# Fitting a minibinder to a hemerythrin domain

The site on this hemerythrin domain-containing protein from Nitrospiraceae poses a problem of mixed chemistry. Its helices present leucine, isoleucine, methionine and valine alongside glutamate, lysine and arginine. A binder must cover the nonpolar surface without leaving charged groups deprived of both water and a partner. All structures and binding effects here are computed; no binder has been made or tested.

Target sequence: MGIVQQYLAEDHARLDALLQRTIGKQEKIDHQAYSEFRSGLLRHIAMEEKVLFPTIQRMRGGTPLPLTDKLRLDHGALGTLIMPTPTRAIIKLLRAILDAHKALEEGSDGLYAQCEQVAGVGIEDLFRRLQAVSPVSVADYSDSPAVFATIRRVVMRAGYPTESLWPHQREQLQS

Starting 64-residue minibinder: DEEEEEDIIDLAYAFFRKQVYGSRGEAARRFIRRLVRRNPRNEEIWEQLRVFFPDEFEEVIREL

The two are predicted to dock like this:
């Protein structure tokens, strides 16, 4: 396994562990773990959006790898789902999307393996640039109806069902 | 419609990029002006702009 592939897959594992901690053994959501997850997720996406995808596209003469468009849709879905105050329904959907997203990236013929092949001798420089990506400040939660309307559209565009958010979200607000 | 759907998705992605890359005030205002002009009667898009880009949207609307 190449160094960039290993670095990014290990970051996925860290994000998985953080997301698991948010709903671990307790009924209540661990908001500290979720805050760390939001920041870590946005940094992971920044590494891919600001460094990985543009670098690989440039090395390919301007042509992105075939999975790039789908993965950007997933990034939008994940990025909008973290805008509202978390609920168990939101966290479960985040996990489902992240699992599907990682499968496209981490497989033996997945995006990360393809990036390693394209980068070749350039892989060490790419690795250093990924490590240099700064932490990302995360906006305060927003629970406006406009946020949930946006979530629905973006998540469905990425190919994921959203029905679990509406009935469950209403019941939680009534508590 | 399809054009409205794309604008809503572009808006969400623009806000996501604002969080990832940091704010670029004038670039955000240009984006907001474009969306307002393309969607002058779309209350949903205007409310989303207000929620996602509150300061930039207020400046743009004040100038119109």
């Amino acid at each position: 396994m190449g160094i960039v592939q290993q670095y990014l897959a290990e970051d996925h594992a860290r994000l998985d562990a953080l997301l698991q901690r948010t709903i671990g053994k307790q009924e209540k959501i661990d908001h500290q773990a979720y805050s760390e997850f939001r920041s870590g997720l946005l940094r992971h996406i920044a590494m891919e959006e600001k460094v990985l995808f543009p670098t690989i596209q440039r090395m390919r003469g301007g042509t992105p790898l075939p999975l790039t468009d789908k993965l950007r849709l997933d990034h939008g879905a994940l990025g909008t789902l973290i805008m509202p105050t978390p609920t168990r329904a939101i966290i479960k959907l985040l996990r489902a999307i992240l699992d599907a997203h990682k499968a496209l990236e981490e497989g033996s013929d997945g995006l990360y393996a393809q990036c390693e092949q394209v980068a070749g001798v350039g892989i060490e420089d790419l690795f250093r640039r990924l490590q240099a990506v700064s932490p990302v400040s995360v906006a305060d939660y927003s629970d406006s109806p406009a946020v949930f309307a946006t979530i629905r559209r973006v998540v469905m565009r990425a190919g994921y069902p959203t029905e679990s958010l509406w009935p469950h979200q209403r019941e939680q607000l009534q508590s | 419609d399809e054009e409205e759907e794309e604008d809503i998705i572009d808006l969400a992605y623009a806000f996501f990029r604002k969080q990832v890359y940091g704010s670029r005030g004038e670039a955000a205002r240009r984006f907001i002006r474009r969306l307002v002009r393309r969607n002058p009667r779309n209350e949903e898009i205007w409310e989303q702009l207000r929620v996602f880009f509150p300061d930039e949207f207020e400046e743009v609307i004040r100038e119109l």

The binder meets the target through helices 1 and 3. Each variant is built from, and compared with, the best design so far, called the reference.

## 1. Q48→V

With Q48→V, predicted affinity rises. In binder helix 3, glutamine touches target A146 and hydrogen-bonds to target T150; valine keeps only the A146 contact. A compact nonpolar group apparently suits this spot well enough to outweigh the lost bond. This variant becomes the reference.

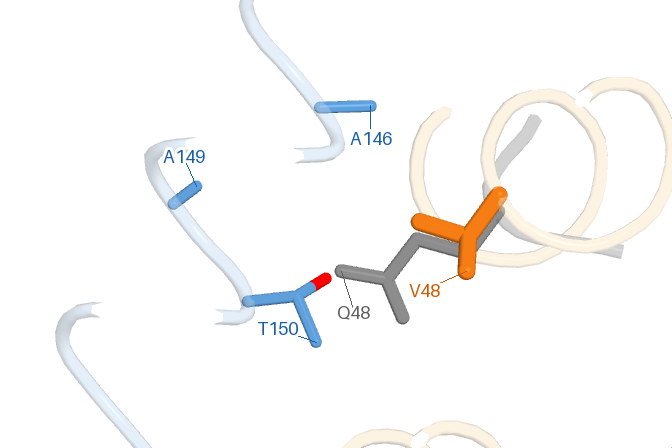
Q48→V near target A146, A149 and T150, with the old side chain gray, the new one orange and target residues blue. Only one of the repeated predictions is pictured each time, with dashes for its possible hydrogen bonds; some don't hold up in repeat predictions, and the text doesn't count them.

## 2. F15→V + Y21→H

The predicted effect of F15→V + Y21→H is strongly negative. In the reference, these helix 1 rings rest on target M83 and K50, respectively, and the tyrosine hydrogen-bonds to the target's E49 backbone. The variant cannot be placed reliably. Smaller side chains may leave either contact unfilled.

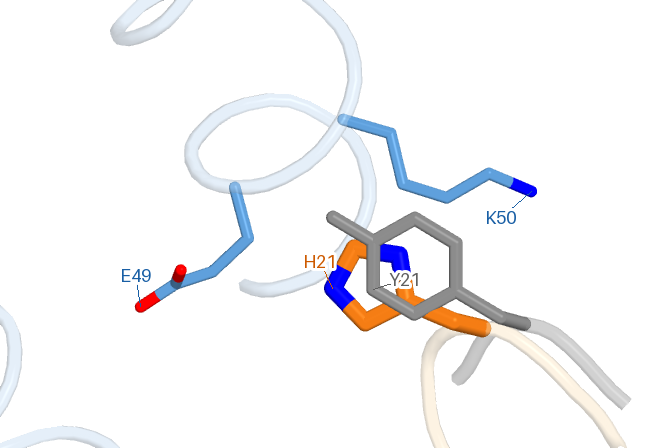
Y21→H beside target E49 and K50.

## 3. I9→Y + E44→D

Predicted affinity falls sharply with I9→Y + E44→D. Binder I9 in helix 1 lies against target R153 and R157, while binder E44 in helix 3 forms a salt bridge with R153. No dependable binding mode emerges for the variant. Tyrosine may crowd the arginines, or the shorter aspartate may not reach.

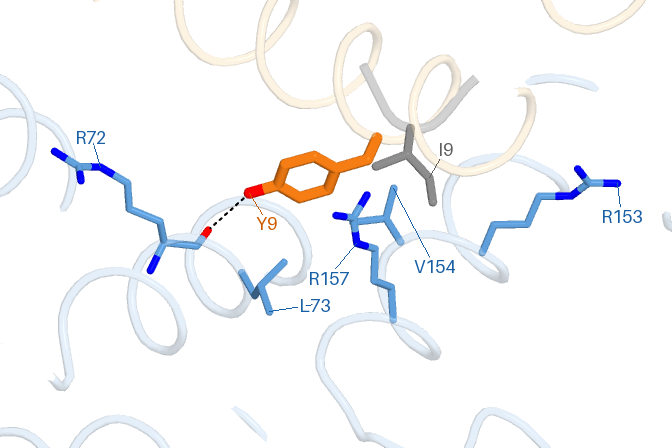
I9→Y among target R72, L73, R153, V154 and R157.

## 4. E44→L + E47→L

E44→L + E47→L lowers predicted affinity. In helix 3, position 44 trades its salt bridge to target R153 for contact with target A149, and position 47 still touches target A146. Binder E4 now pairs with R153, and binder Y13 hydrogen-bonds to the target's L73 backbone. Even so, removing acids near an arginine may be costly.

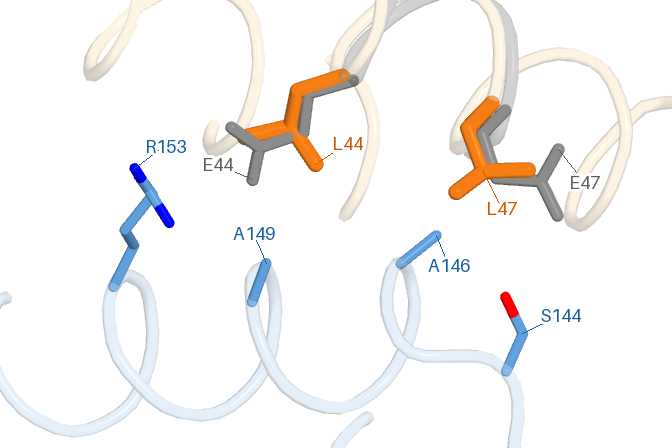
E44→L + E47→L near target S144, A146, A149 and R153.

## 5. V20→I + S23→G

For V20→I + S23→G, the predicted effect is positive. Isoleucine in helix 1 keeps valine's contacts with target A46 and K50, and its extra carbon may fill the space better. Loop position 23 has no lasting target contact either way. Binder V51 also gains contact with target S144, while binder E47 loses target A146. Neither substitution can be credited alone; both carry forward.

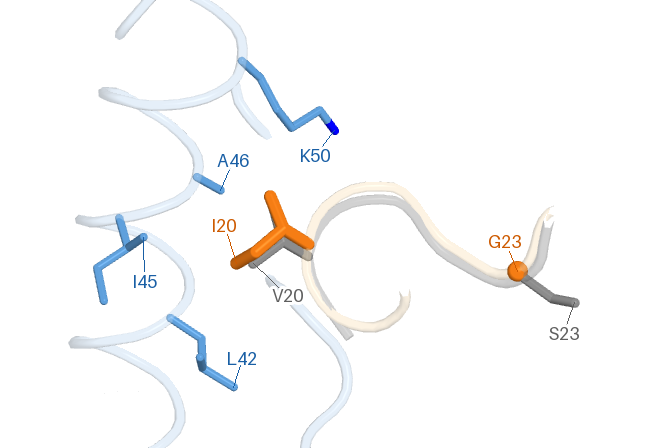
V20→I + S23→G with target L42, I45, A46 and K50.

## 6. I8→N + Y21→E

I8→N + Y21→E brings a steep fall in predicted affinity. In the reference's helix 1, I8 covers target T150 and R153, and Y21 engages target K50 and the E49 backbone. The variant's position is uncertain. Both substitutions remove nonpolar surface, and the new glutamate could be repelled by target E49 despite the neighboring lysine.

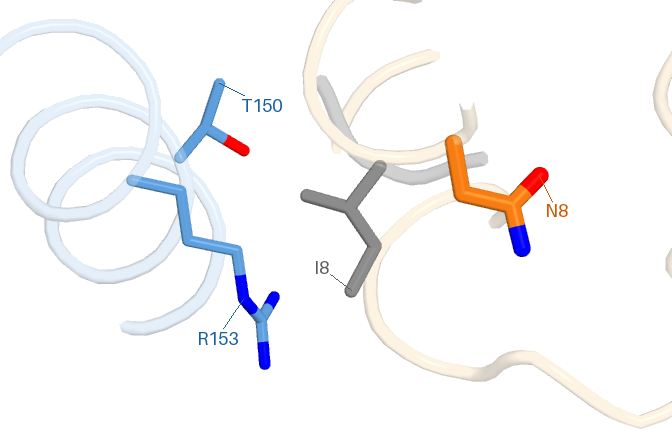
I8→N beside target T150 and R153.

## 7. E5→D + Y13→F

Predicted affinity rises with E5→D + Y13→F, both in helix 1. Aspartate keeps glutamate's contact with target R153 and adds a salt bridge that this reference lacks. Phenylalanine gives up tyrosine's hydrogen bond to the target's L73 backbone, stays against target L73 and G76, and reaches target V154. Either better charge pairing or a more nonpolar fit could explain the gain. The pair enters the reference.

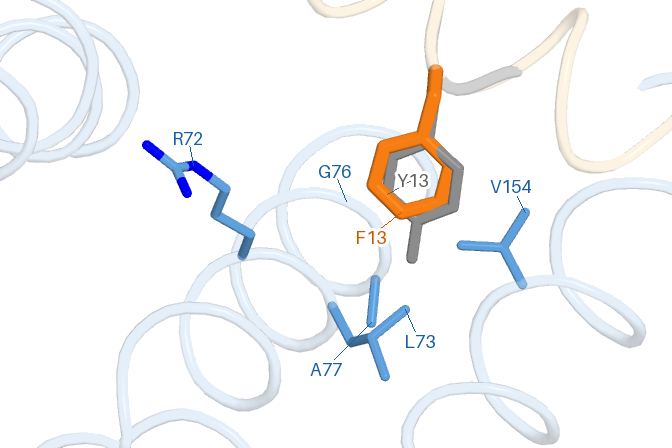
Y13→F with target R72, L73, G76, A77 and V154.

## 8. D10→E

D10→E leaves predicted affinity essentially unchanged. Neither acid makes sustained target contact from this helix 1 position, so the added length probably has nothing to act on. The reference keeps D10.

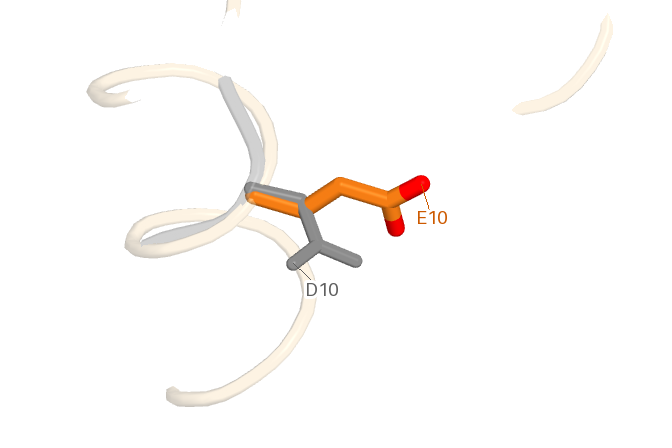
D10→E, with no target residue close enough to draw.

## 9. A12→D + I20→E

With A12→D + I20→E, the predicted effect is strongly negative. In the reference's helix 1, A12 just grazes target T80, T150 and V154, and I20 sits against target A46 and K50. The variant has no trustworthy placement. Burying a carboxylate costs hydration energy, a plausible penalty at either position.

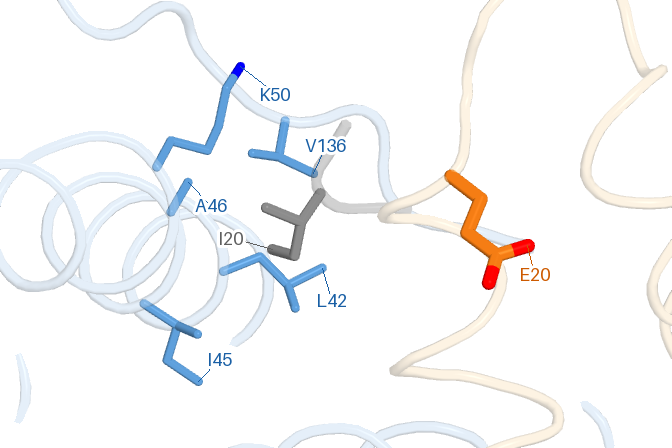
I20→E laid onto the earlier design's pose, with target L42, I45, A46, K50 and V136.

## 10. V48→L + V51→N

Predicted affinity drops steeply for V48→L + V51→N. In helix 3, leucine retains target A146 and adds V147, while asparagine exchanges contact with target S144 for a hydrogen bond to S142. Other contacts form too, but binder F16 loses target G79 and binder F52 loses target T150. The new side chains may disturb the seating of these rings; more contacts need not mean a better fit.

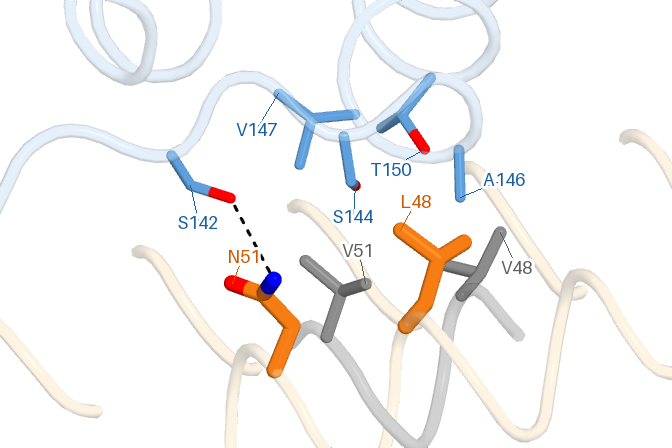
V48→L + V51→N with target S142, S144, A146, V147 and T150.

## 11. K18→Y

The predicted effect of K18→Y is neutral. Neither lysine nor tyrosine engages the target consistently from this part of helix 1, so the ring seems to find nothing to cover. K18 stays.

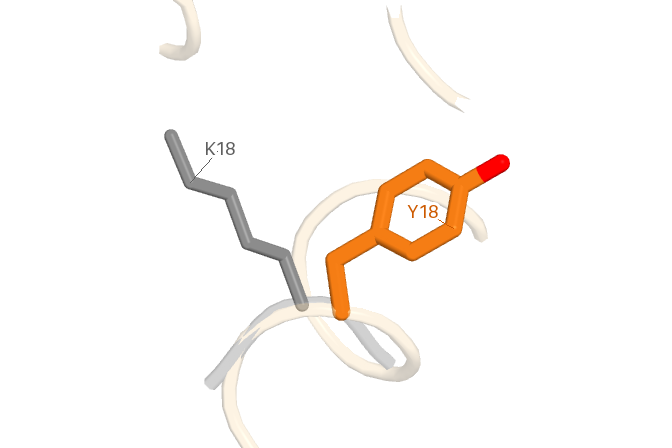
K18→Y, with no target residue near enough to show.

## 12. L11→I + A12→G

L11→I + A12→G raises predicted affinity. In helix 1, position 11 remains without stable target contact, and glycine, like alanine, only brushes target T80, T150 and V154. The differences lie nearby: binder F16 exchanges target G79 for E49 and G76, and binder I20 gains target I45. Removing a methyl group may let the helix settle better, although glycine is not tested alone. Both substitutions are kept.

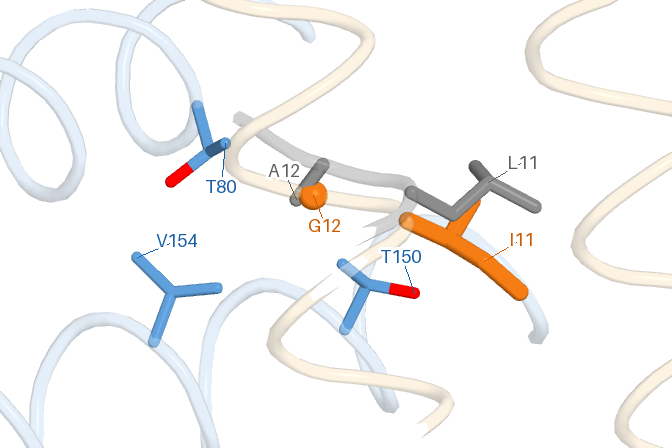
L11→I + A12→G near target T80, T150 and V154.

## 13. N42→S + E56→L

Predicted affinity barely moves with N42→S + E56→L. These binder positions, in a loop and helix 4, form no persistent target contacts before or after, which probably explains the tolerance. Neither substitution is retained.

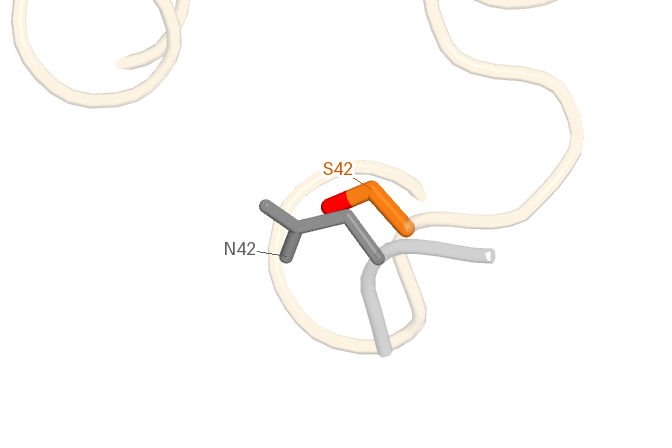
N42→S, with no target residue within drawing range.

## 14. I8→W + I20→Q

For I8→W + I20→Q, predicted affinity falls sharply. The binder shifts: in helix 1, tryptophan keeps target R153 but loses T150, and glutamine leaves target I45, A46 and K50 for V136. Binder D5 switches its salt bridge from target R153 to R157, and binder E6 loses its own to R157. Extra bulk at 8 or polarity at 20 could be responsible.

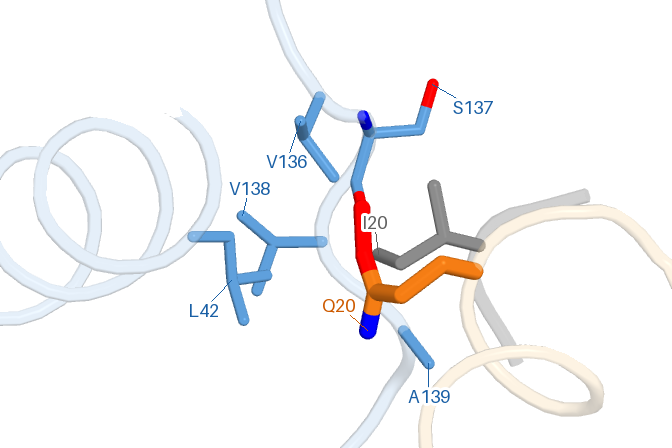
I20→Q with the old binder laid onto the new pose, near target L42, V136, S137, V138 and A139.

## 15. Q19→T + E47→K

Q19→T + E47→K has no appreciable predicted effect. In helix 1, position 19 swaps a hydrogen bond to the target's G79 backbone for contact with target L42. In helix 3, position 47 still only skims target A146. Binder E44 loses its salt bridge to target R153, so that bridge is either dispensable here or compensated. The reference stands.

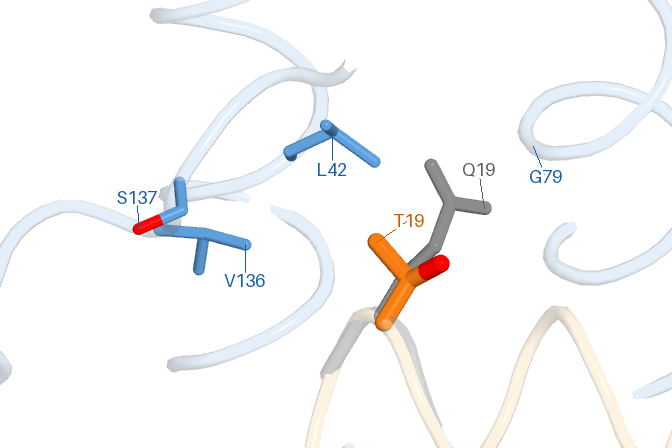
Q19→T with target L42, G79, V136 and S137.

## 16. D55→K

With D55→K, predicted affinity holds steady. Neither side chain maintains target contact from helix 4, which likely explains why even a charge reversal matters so little. D55 remains.

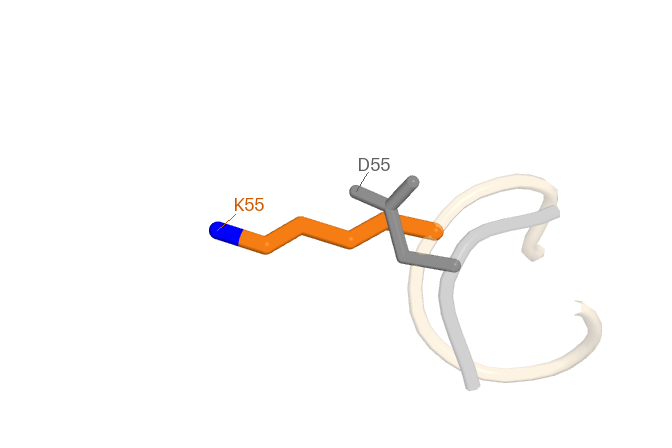
D55→K, with no target residue close enough to include.

## What the predictions favor

The best design is variant 12, carrying E5→D + L11→I + A12→G + Y13→F + V20→I + S23→G + Q48→V. Its interface is modelled with confidence, and its predicted affinity is far above the starting design's.

Final sequence: DEEEDEDIIDIGFAFFRKQIYGGRGEAARRFIRRLVRRNPRNEEIWEVLRVFFPDEFEEVIREL

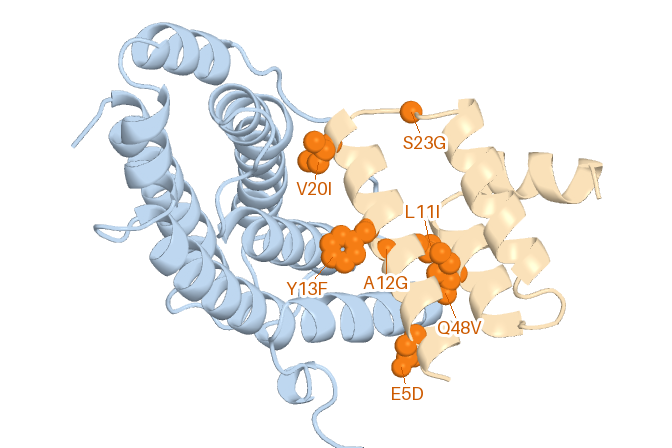
The final complex, with the target pale blue, the binder pale orange and side chains that differ from the start shown as orange spheres.

The predictions favor a nonpolar center. Binder F13 covers target L73, G76 and V154; binder F16 meets target I45, E49, H75 and G76; and binder F15 and F52 share target M83. Binder Y21 lies against target K50 and hydrogen-bonds to the E49 backbone. Branched aliphatic residues complete the fit: binder I8 and I9 against target R153, I20 against target I45, A46 and K50, and V48 and V51 beside target A146. Position 12 appears best kept very small.

Acids suit the target's arginines, with binder D5 and E44 pairing with R153 and binder E6 with R157. Changes at binder positions 10, 18, 42, 55 and 56 make little predicted difference.

The predictions disfavor charge at binder position 12, polar groups at 8, 20 or 51, large rings at 8 or 9, and loss of the rings at 15 or 21. These cautions all come from paired substitutions, so the share of each position remains an inference.